The starting design is an antibody Fv directed at a DUF7678 domain-containing protein. It lays its heavy-chain CDR3 across the target's strands, with charged residues from both chains around it.

Target: MWQEGIFTSHNRKVVYLAKVSTEPFEDGIDNGRIFKLGVDVDGEEVISYDRGWEMYPEDKSLEEILDQILERFPA

Starting design: VH: EVQLVESGGGLVQPGGSLRLSCAASGFTFSDHKIHWVRQAPGKGLEWVAYINPNTGGTSYADSVKGRFTISADTSKNTAYLQMNSLRAEDTAVYYCAREEKGGLLGLIKFIAYWGQGTLVTVSS VL: DIQMTQSPSSLSASVGDRVTITCRASQSDDDDLAWYQQKPGKAPKLLIYSTSTLQSGVPSRFSGSRSGTDFTLTISSLQPEDFATYYCQQEDESGRWTFGQGTKVEIK

Predicted starting complex, target first:
Amino acid sequence: MWQEGIFTSHNRKVVYLAKVSTEPFEDGIDNGRIFKLGVDVDGEEVISYDRGWEMYPEDKSLEEILDQILERFPA
Amino acid sequence: EVQLVESGGGLVQPGGSLRLSCAASGFTFSDHKIHWVRQAPGKGLEWVAYINPNTGGTSYADSVKGRFTISADTSKNTAYLQMNSLRAEDTAVYYCAREEKGGLLGLIKFIAYWGQGTLVTVSS
Amino acid sequence: DIQMTQSPSSLSASVGDRVTITCRASQSDDDDLAWYQQKPGKAPKLLIYSTSTLQSGVPSRFSGSRSGTDFTLTISSLQPEDFATYYCQQEDESGRWTFGQGTKVEIK
């Protein structure tokens, strides 16, 4: 199921699109429910996951953004 | 112009091995997953495998898992399909194909570019 | 696992007919489905991705739609060059691709 969202983190616009399973599984991020994820911050692609990392969050602010998205789809 | 050229098909006995090549040109090779899709004579399309040349990530159909290995050499812009323990049901035309990204945030995946195919015949 | 059942397996139609091909996914909850056309001896050609997005260069007589797990390819007025075999395709949760078994469109 595709899920999208928009929010602000540290005065930057975050836009994401996630494909979410009904149950957690091994191909999900952290064995969770998100198995496809694209994230733009201020129009720039910063995170990309497709059953494996294609673009890993490279700093703590991006890791925080990822955690905020993951918390929306708890196991 | 994007081009994909398969080679390495031929006649092989059951239990034998064969390596297919997919020579790519006209695009940045590491930016796209490369797929193998096969079609048995008179039958439908069957996806076989893909590789992400940037990350080395792979995926296989259940029918070939453990027997086939997909690989890529980015210095040669070439993908390979190593086929071992071949069976009669592996007889097919093998296409290589380039995955495209589209839709919102580039998350929709599809194939717009296909090679011409190479025939593999597994027969005694 | 997504299993794809196309219907019909074949059909006969005349030039100018409206043709409808259905692909039923056993377990799909999104619009991530593609349609391909294939003529004998040729590689497949992409028609539609994301259920309803027409690939560049594909005639507007082709359209795609969805109702639940049923995805439909429609050709509004069949042309002589449309006699071919059509395949749907989706990706499962494990990243494996699945094609439908195909629908052959023949001259009546």

Binder residues are marked HC (heavy chain) or LC (light chain), numbered sequentially along each chain. Unmarked residues belong to the target.

HC L105 rests against Y16, L17, G38 and D40, and HC L107 against W2, L17, L37 and G38. HC K33 and HC K109 form salt bridges with D50, while acidic light-chain residues pair with K19, K36 and R51.

All structures and binding outcomes here are predictions from modeled interfaces, not measurements. Each variant is compared with the template, the best design so far.

## Variant 1

What does HC N54G/K109Y do?

Prediction: The pair is expected to destabilize the complex greatly, and no reliable pose emerges. HC N54 had no stable contact, while HC K109 paired with D50. A bulky ring may fit poorly there, though neither mutation is isolated.

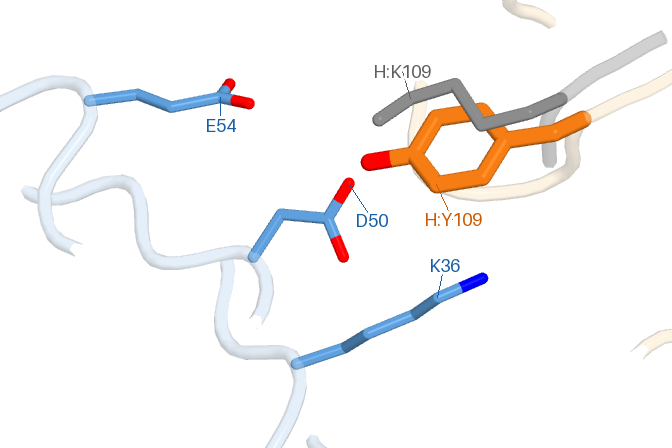
HC K109Y near K36, D50 and E54, with the old side chain gray, the new one orange and target residues blue. Dashes in these pictures mark polar contacts in a single prediction; only those that persist from model to model count as bonds in the text.

## Variant 2

How does HC N52G/T55S/K101R with LC D30N compare?

Prediction: Modeled stability is about unchanged, so the template stays. HC R101 gains salt bridges to E45 and E54, but neutral LC N30 gives up the one to K19, and two light-chain bonds to R51 disappear. Gains and losses may cancel.

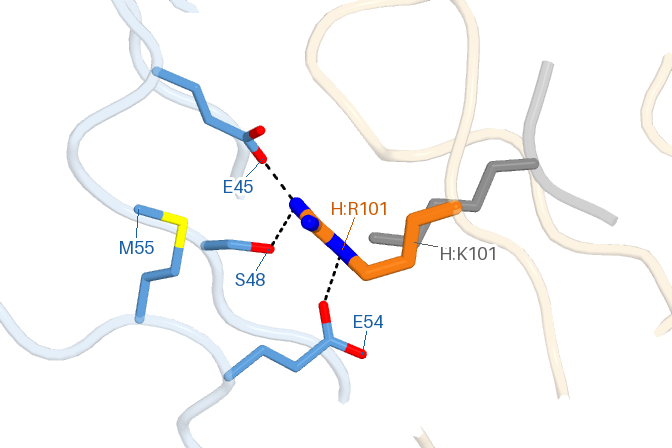
HC K101R with E45, S48 and E54.

## Variant 3

What follows from HC L105A with LC D29I?

Prediction: These mutations are predicted to destabilize the complex, leaving its pose uncertain. LC D29 only grazed M1, whereas HC L105 covered four target residues. Alanine is probably too short to fill that space.

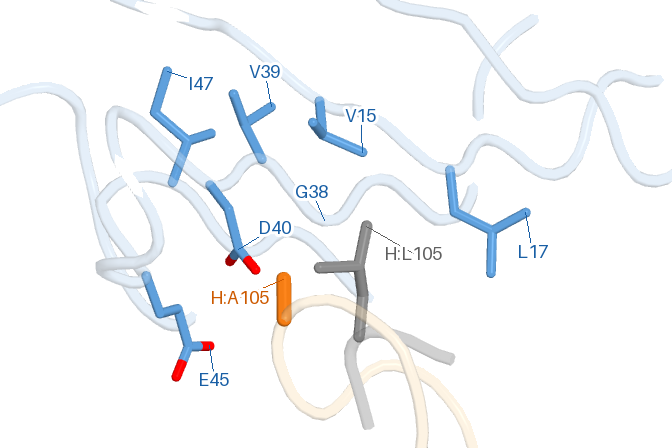
HC L105A with V15, L17, G38 and D40.

## Variant 4

What is the effect of HC K33R/L104F?

Prediction: The pair is predicted to stabilize the complex and becomes the template. HC R33 keeps the D50 salt bridge. HC F104 lies against V15 and L17, where leucine only brushed E4 and L17, and HC L107 gains a backbone hydrogen bond to K36. The ring plausibly buries more nonpolar surface, though arginine may also contribute.

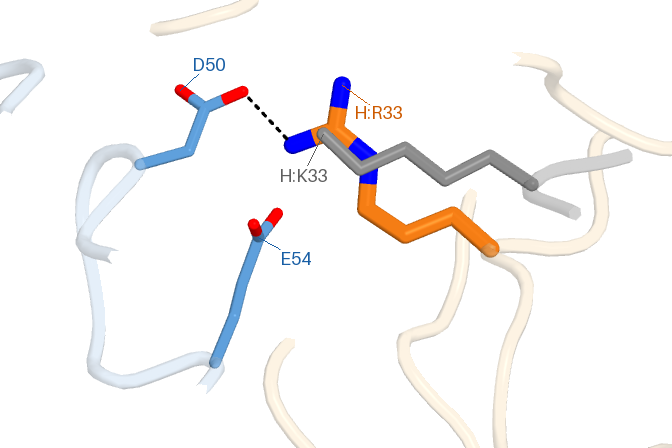
HC K33R with D50 and E54.

## Variant 5

How does HC I108V with LC S94P fare?

Prediction: The model finds the complex destabilized. The shorter HC V108 loses a faint contact with W2. LC P94 gains a backbone hydrogen bond to R51, but LC D92 loses its own, as does HC L107 with K36. Proline may constrain the loop unfavorably.

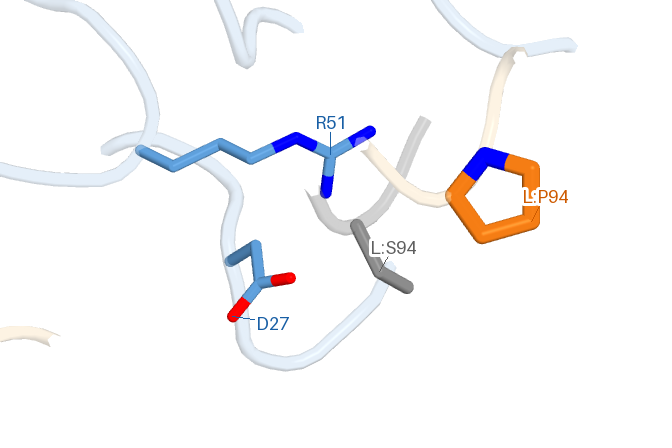
LC S94P with D27 and R51.

## Variant 6

What happens with HC R33S/K101F/F104P and LC S94R?

Prediction: A large destabilization is expected, and the pose shifts. Salt bridges from HC R33 to D50 and HC K101 to E45 vanish, and HC P104 retains L17 but not V15. A new contact between LC R94 and F25 apparently cannot compensate.

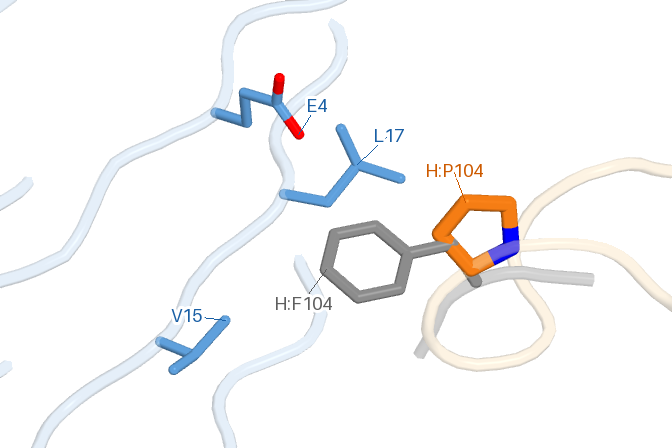
HC F104P with E4, V15 and L17.

## Variant 7

What does HC G57R/A112E change?

Prediction: In the model, it stabilizes the complex, giving a new template. Where glycine made no stable contact, HC R57 forms a salt bridge with D27, lies along R51 and hydrogen-bonds to its backbone. HC R33 also gains a salt bridge to E54. HC E112 stays off the target, so arginine is the likelier contributor, although it is not tested alone.

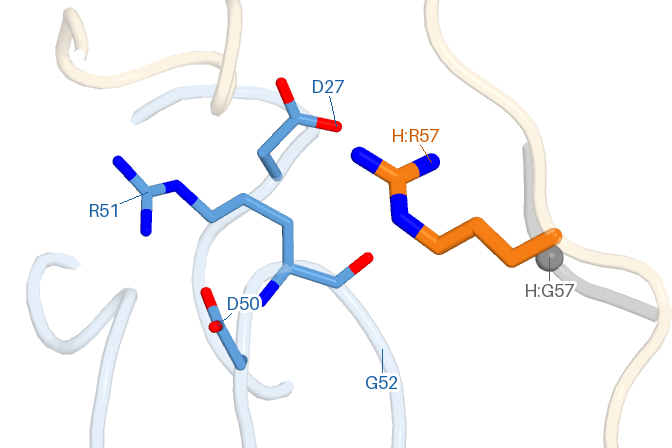
HC G57R with D27, D50, R51 and G52.

## Variant 8

How does the complex respond to HC L107F with LC E93Q?

Prediction: It is strongly destabilized in the model. LC Q93 preserves the glutamate's contacts but drops its charge. HC F107 reaches A18 and K19 while leaving G38, and HC R33 loses its E54 salt bridge. The ring may be too large for the leucine's niche, despite touching more residues.

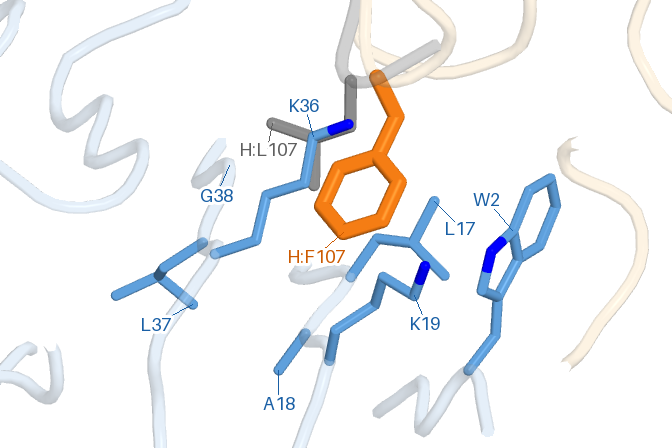
HC L107F with W2, L17, K19, K36 and L37.

## Variant 9

What comes of HC L105I/L107K with LC E93D/G95S?

Prediction: This set is predicted to destabilize the complex severely, with a shifted pose. HC I105 keeps only L17, and HC K107 loses L37, G38 and the K36 hydrogen bond. LC D93 and LC S95 gain polar contacts with K19 and D50, respectively, which seem a poor exchange for the leucines' fit.

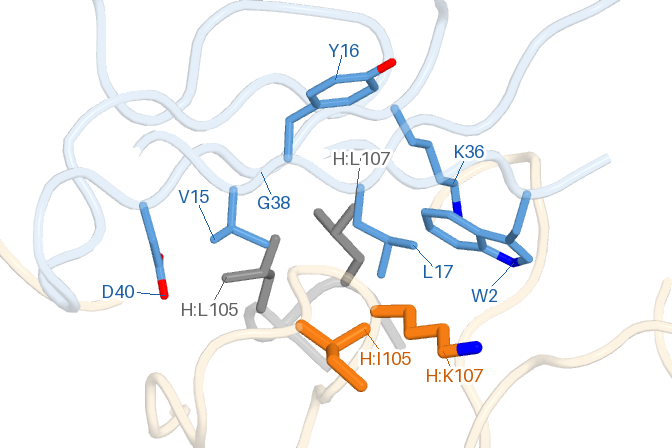
HC L105I/L107K with W2, Y16, L17, G38 and D40.

## Variant 10

What does LC D32G/S94K do?

Prediction: The computed effect is destabilizing. Glycine removes LC D32's hydrogen bond to W2 and salt bridge to K19, while LC K94 loses the serine's hydrogen bond to D27. LC D31 takes over the K19 pairing, apparently without making up the loss.

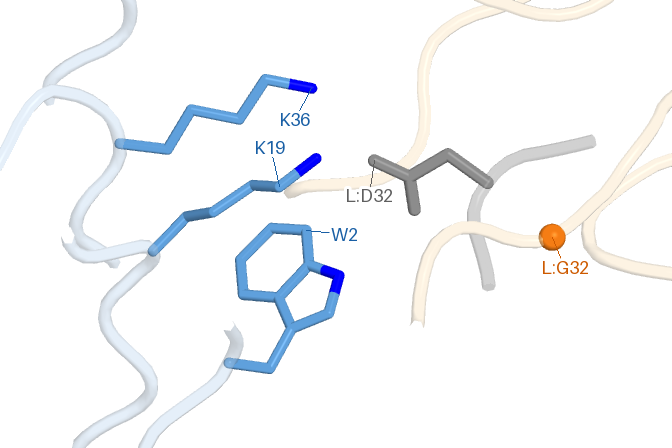
LC D32G with W2, K19 and K36.

## Variant 11

How does HC F104M/K109H/E112A with LC R96H compare?

Prediction: Destabilization is expected. HC M104 trades V15 for E4, and HC H109 loses the lysine's salt bridges to D50 and E54. The other two positions make no stable contact. Poorer coverage of the strands may matter, but the effects cannot be separated.

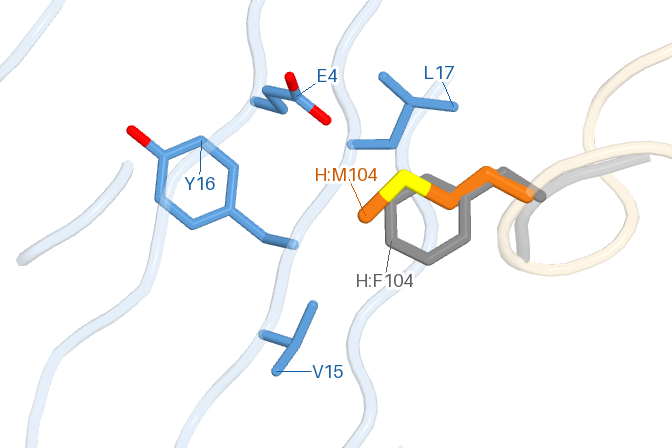
HC F104M with E4, V15 and L17.

## Variant 12

What follows from HC K109R with LC E93I?

Prediction: Computed stability hardly moves, and the template is kept. HC R109 preserves both salt bridges. LC I93 still meets F25 and F35 and keeps the backbone hydrogen bond to R51, suggesting that this position does not need a charge.

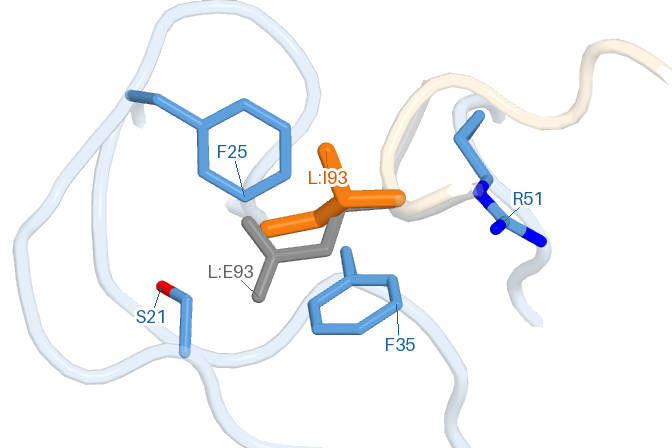
LC E93I with S21, F25, F35 and R51.

## Variant 13

What is the effect of HC N54K/E99D/K109S with LC D29I?

Prediction: Together they are predicted to stabilize the complex and are carried forward. HC S109 gives up the salt bridges to D50 and E54, so these are evidently dispensable here. HC K54 now reaches E54, HC N52 hydrogen-bonds to it, and HC T55 meets G52. HC D99 and LC I29 make no stable contact. A closer-fitting heavy-chain CDR2 may explain the gain.

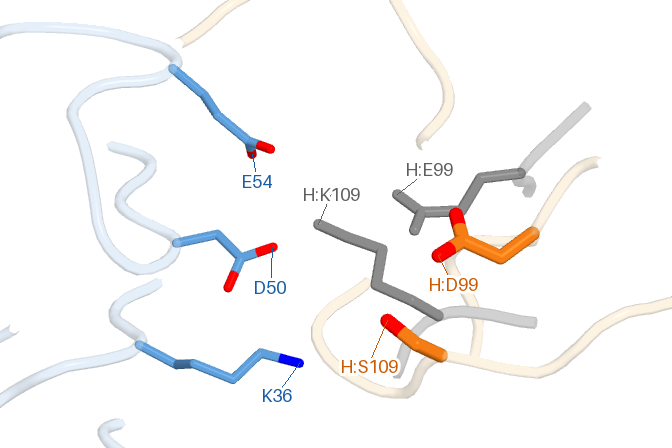
HC E99D/K109S with K36, D50 and E54.

## Variant 14

How does HC R33I/F104W/L107R/S109P fare?

Prediction: The modeled complex is greatly destabilized. HC I33 cannot pair with D50, and HC W104 loses V15. HC R107 leaves L17, L37 and G38 for salt bridges with D50 and E54, while HC P109 changes little in contact. Uncovering the nonpolar patch probably costs more than the new pairs return.

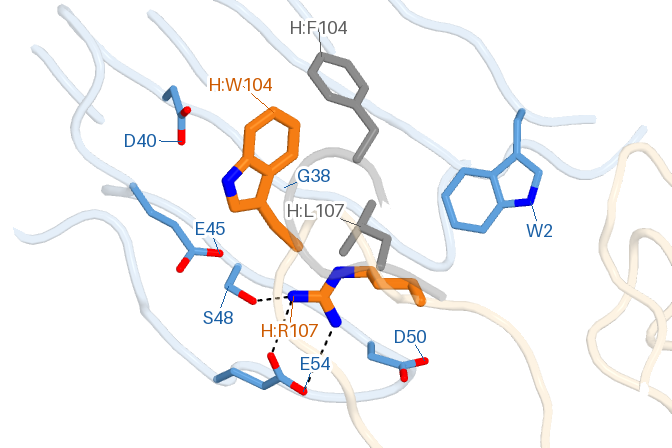
HC F104W/L107R with W2, G38, D50 and E54.

## Variant 15

What happens with HC F104D and LC D32R?

Prediction: The pair is predicted to destabilize the complex sharply, with no dependable pose. HC F104 covered V15 and L17, a poor setting for aspartate. LC D32 paired with K19, which would likely repel arginine. Either could be responsible.

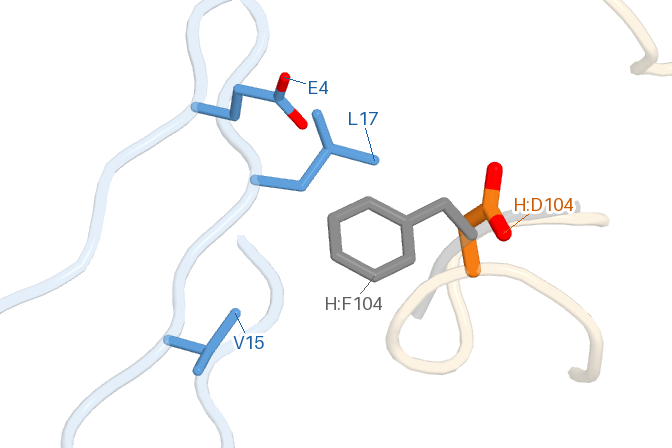
HC F104D with E4, V15 and L17.

## Variant 16

What does HC R33H/Y50S change?

Prediction: Modeled stability stays about level, so the template stands. HC H33 replaces the D50 salt bridge with a hydrogen bond, and HC K101 picks up an ionic pairing with D50, perhaps compensating. HC S50 loses only a glancing contact with R51.

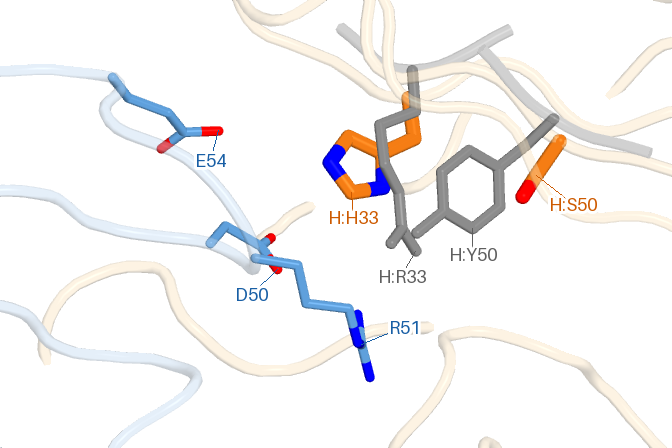
HC R33H/Y50S with D50, R51 and E54.

## What the target wants

The best design is variant 13, which carries HC K33R/N54K/G57R/E99D/L104F/K109S/A112E and LC D29I. It is predicted to form a far more stable complex than the starting design, with a confidently modeled interface.

Final design: VH: EVQLVESGGGLVQPGGSLRLSCAASGFTFSDHRIHWVRQAPGKGLEWVAYINPKTGRTSYADSVKGRFTISADTSKNTAYLQMNSLRAEDTAVYYCARDEKGGFLGLISFIEYWGQGTLVTVSS VL: DIQMTQSPSSLSASVGDRVTITCRASQSIDDDLAWYQQKPGKAPKLLIYSTSTLQSGVPSRFSGSRSGTDFTLTISSLQPEDFATYYCQQEDESGRWTFGQGTKVEIK

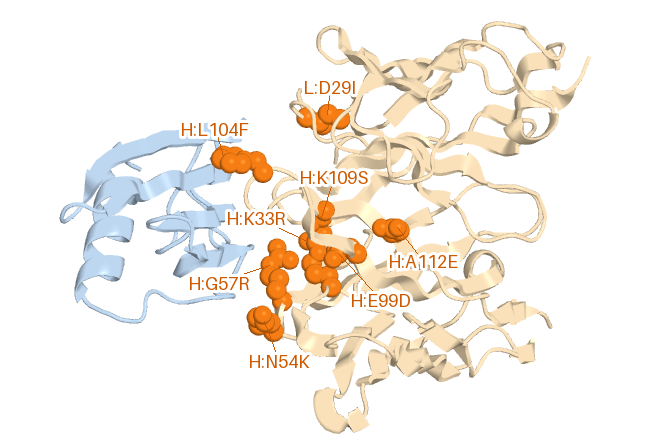
The final complex, with the target pale blue, the binder pale orange and side chains that differ from the start as orange spheres.

The predictions favor a fitted hydrophobic center over W2, V15, L17, L37 and G38: phenylalanine at HC 104 and leucines at HC 105 and HC 107. Around it, they favor a hydrogen-bonding or basic partner for D50 at HC 33, arginine at HC 57 for D27, heavy-chain CDR2 contacts with E54, and aspartate at LC 32 for W2 and K19. LC 92 and LC 93 hold R51 through backbone hydrogen bonds. LC 93 tolerates isoleucine, and HC 109 can be a small serine.

Since mutations came in groups, individual preferences remain inferences. The predictions argue against shrinking, enlarging or charging the hydrophobic trio, placing a ring at HC 109, removing the acid at LC 32, or gaining salt bridges at the expense of the central fit.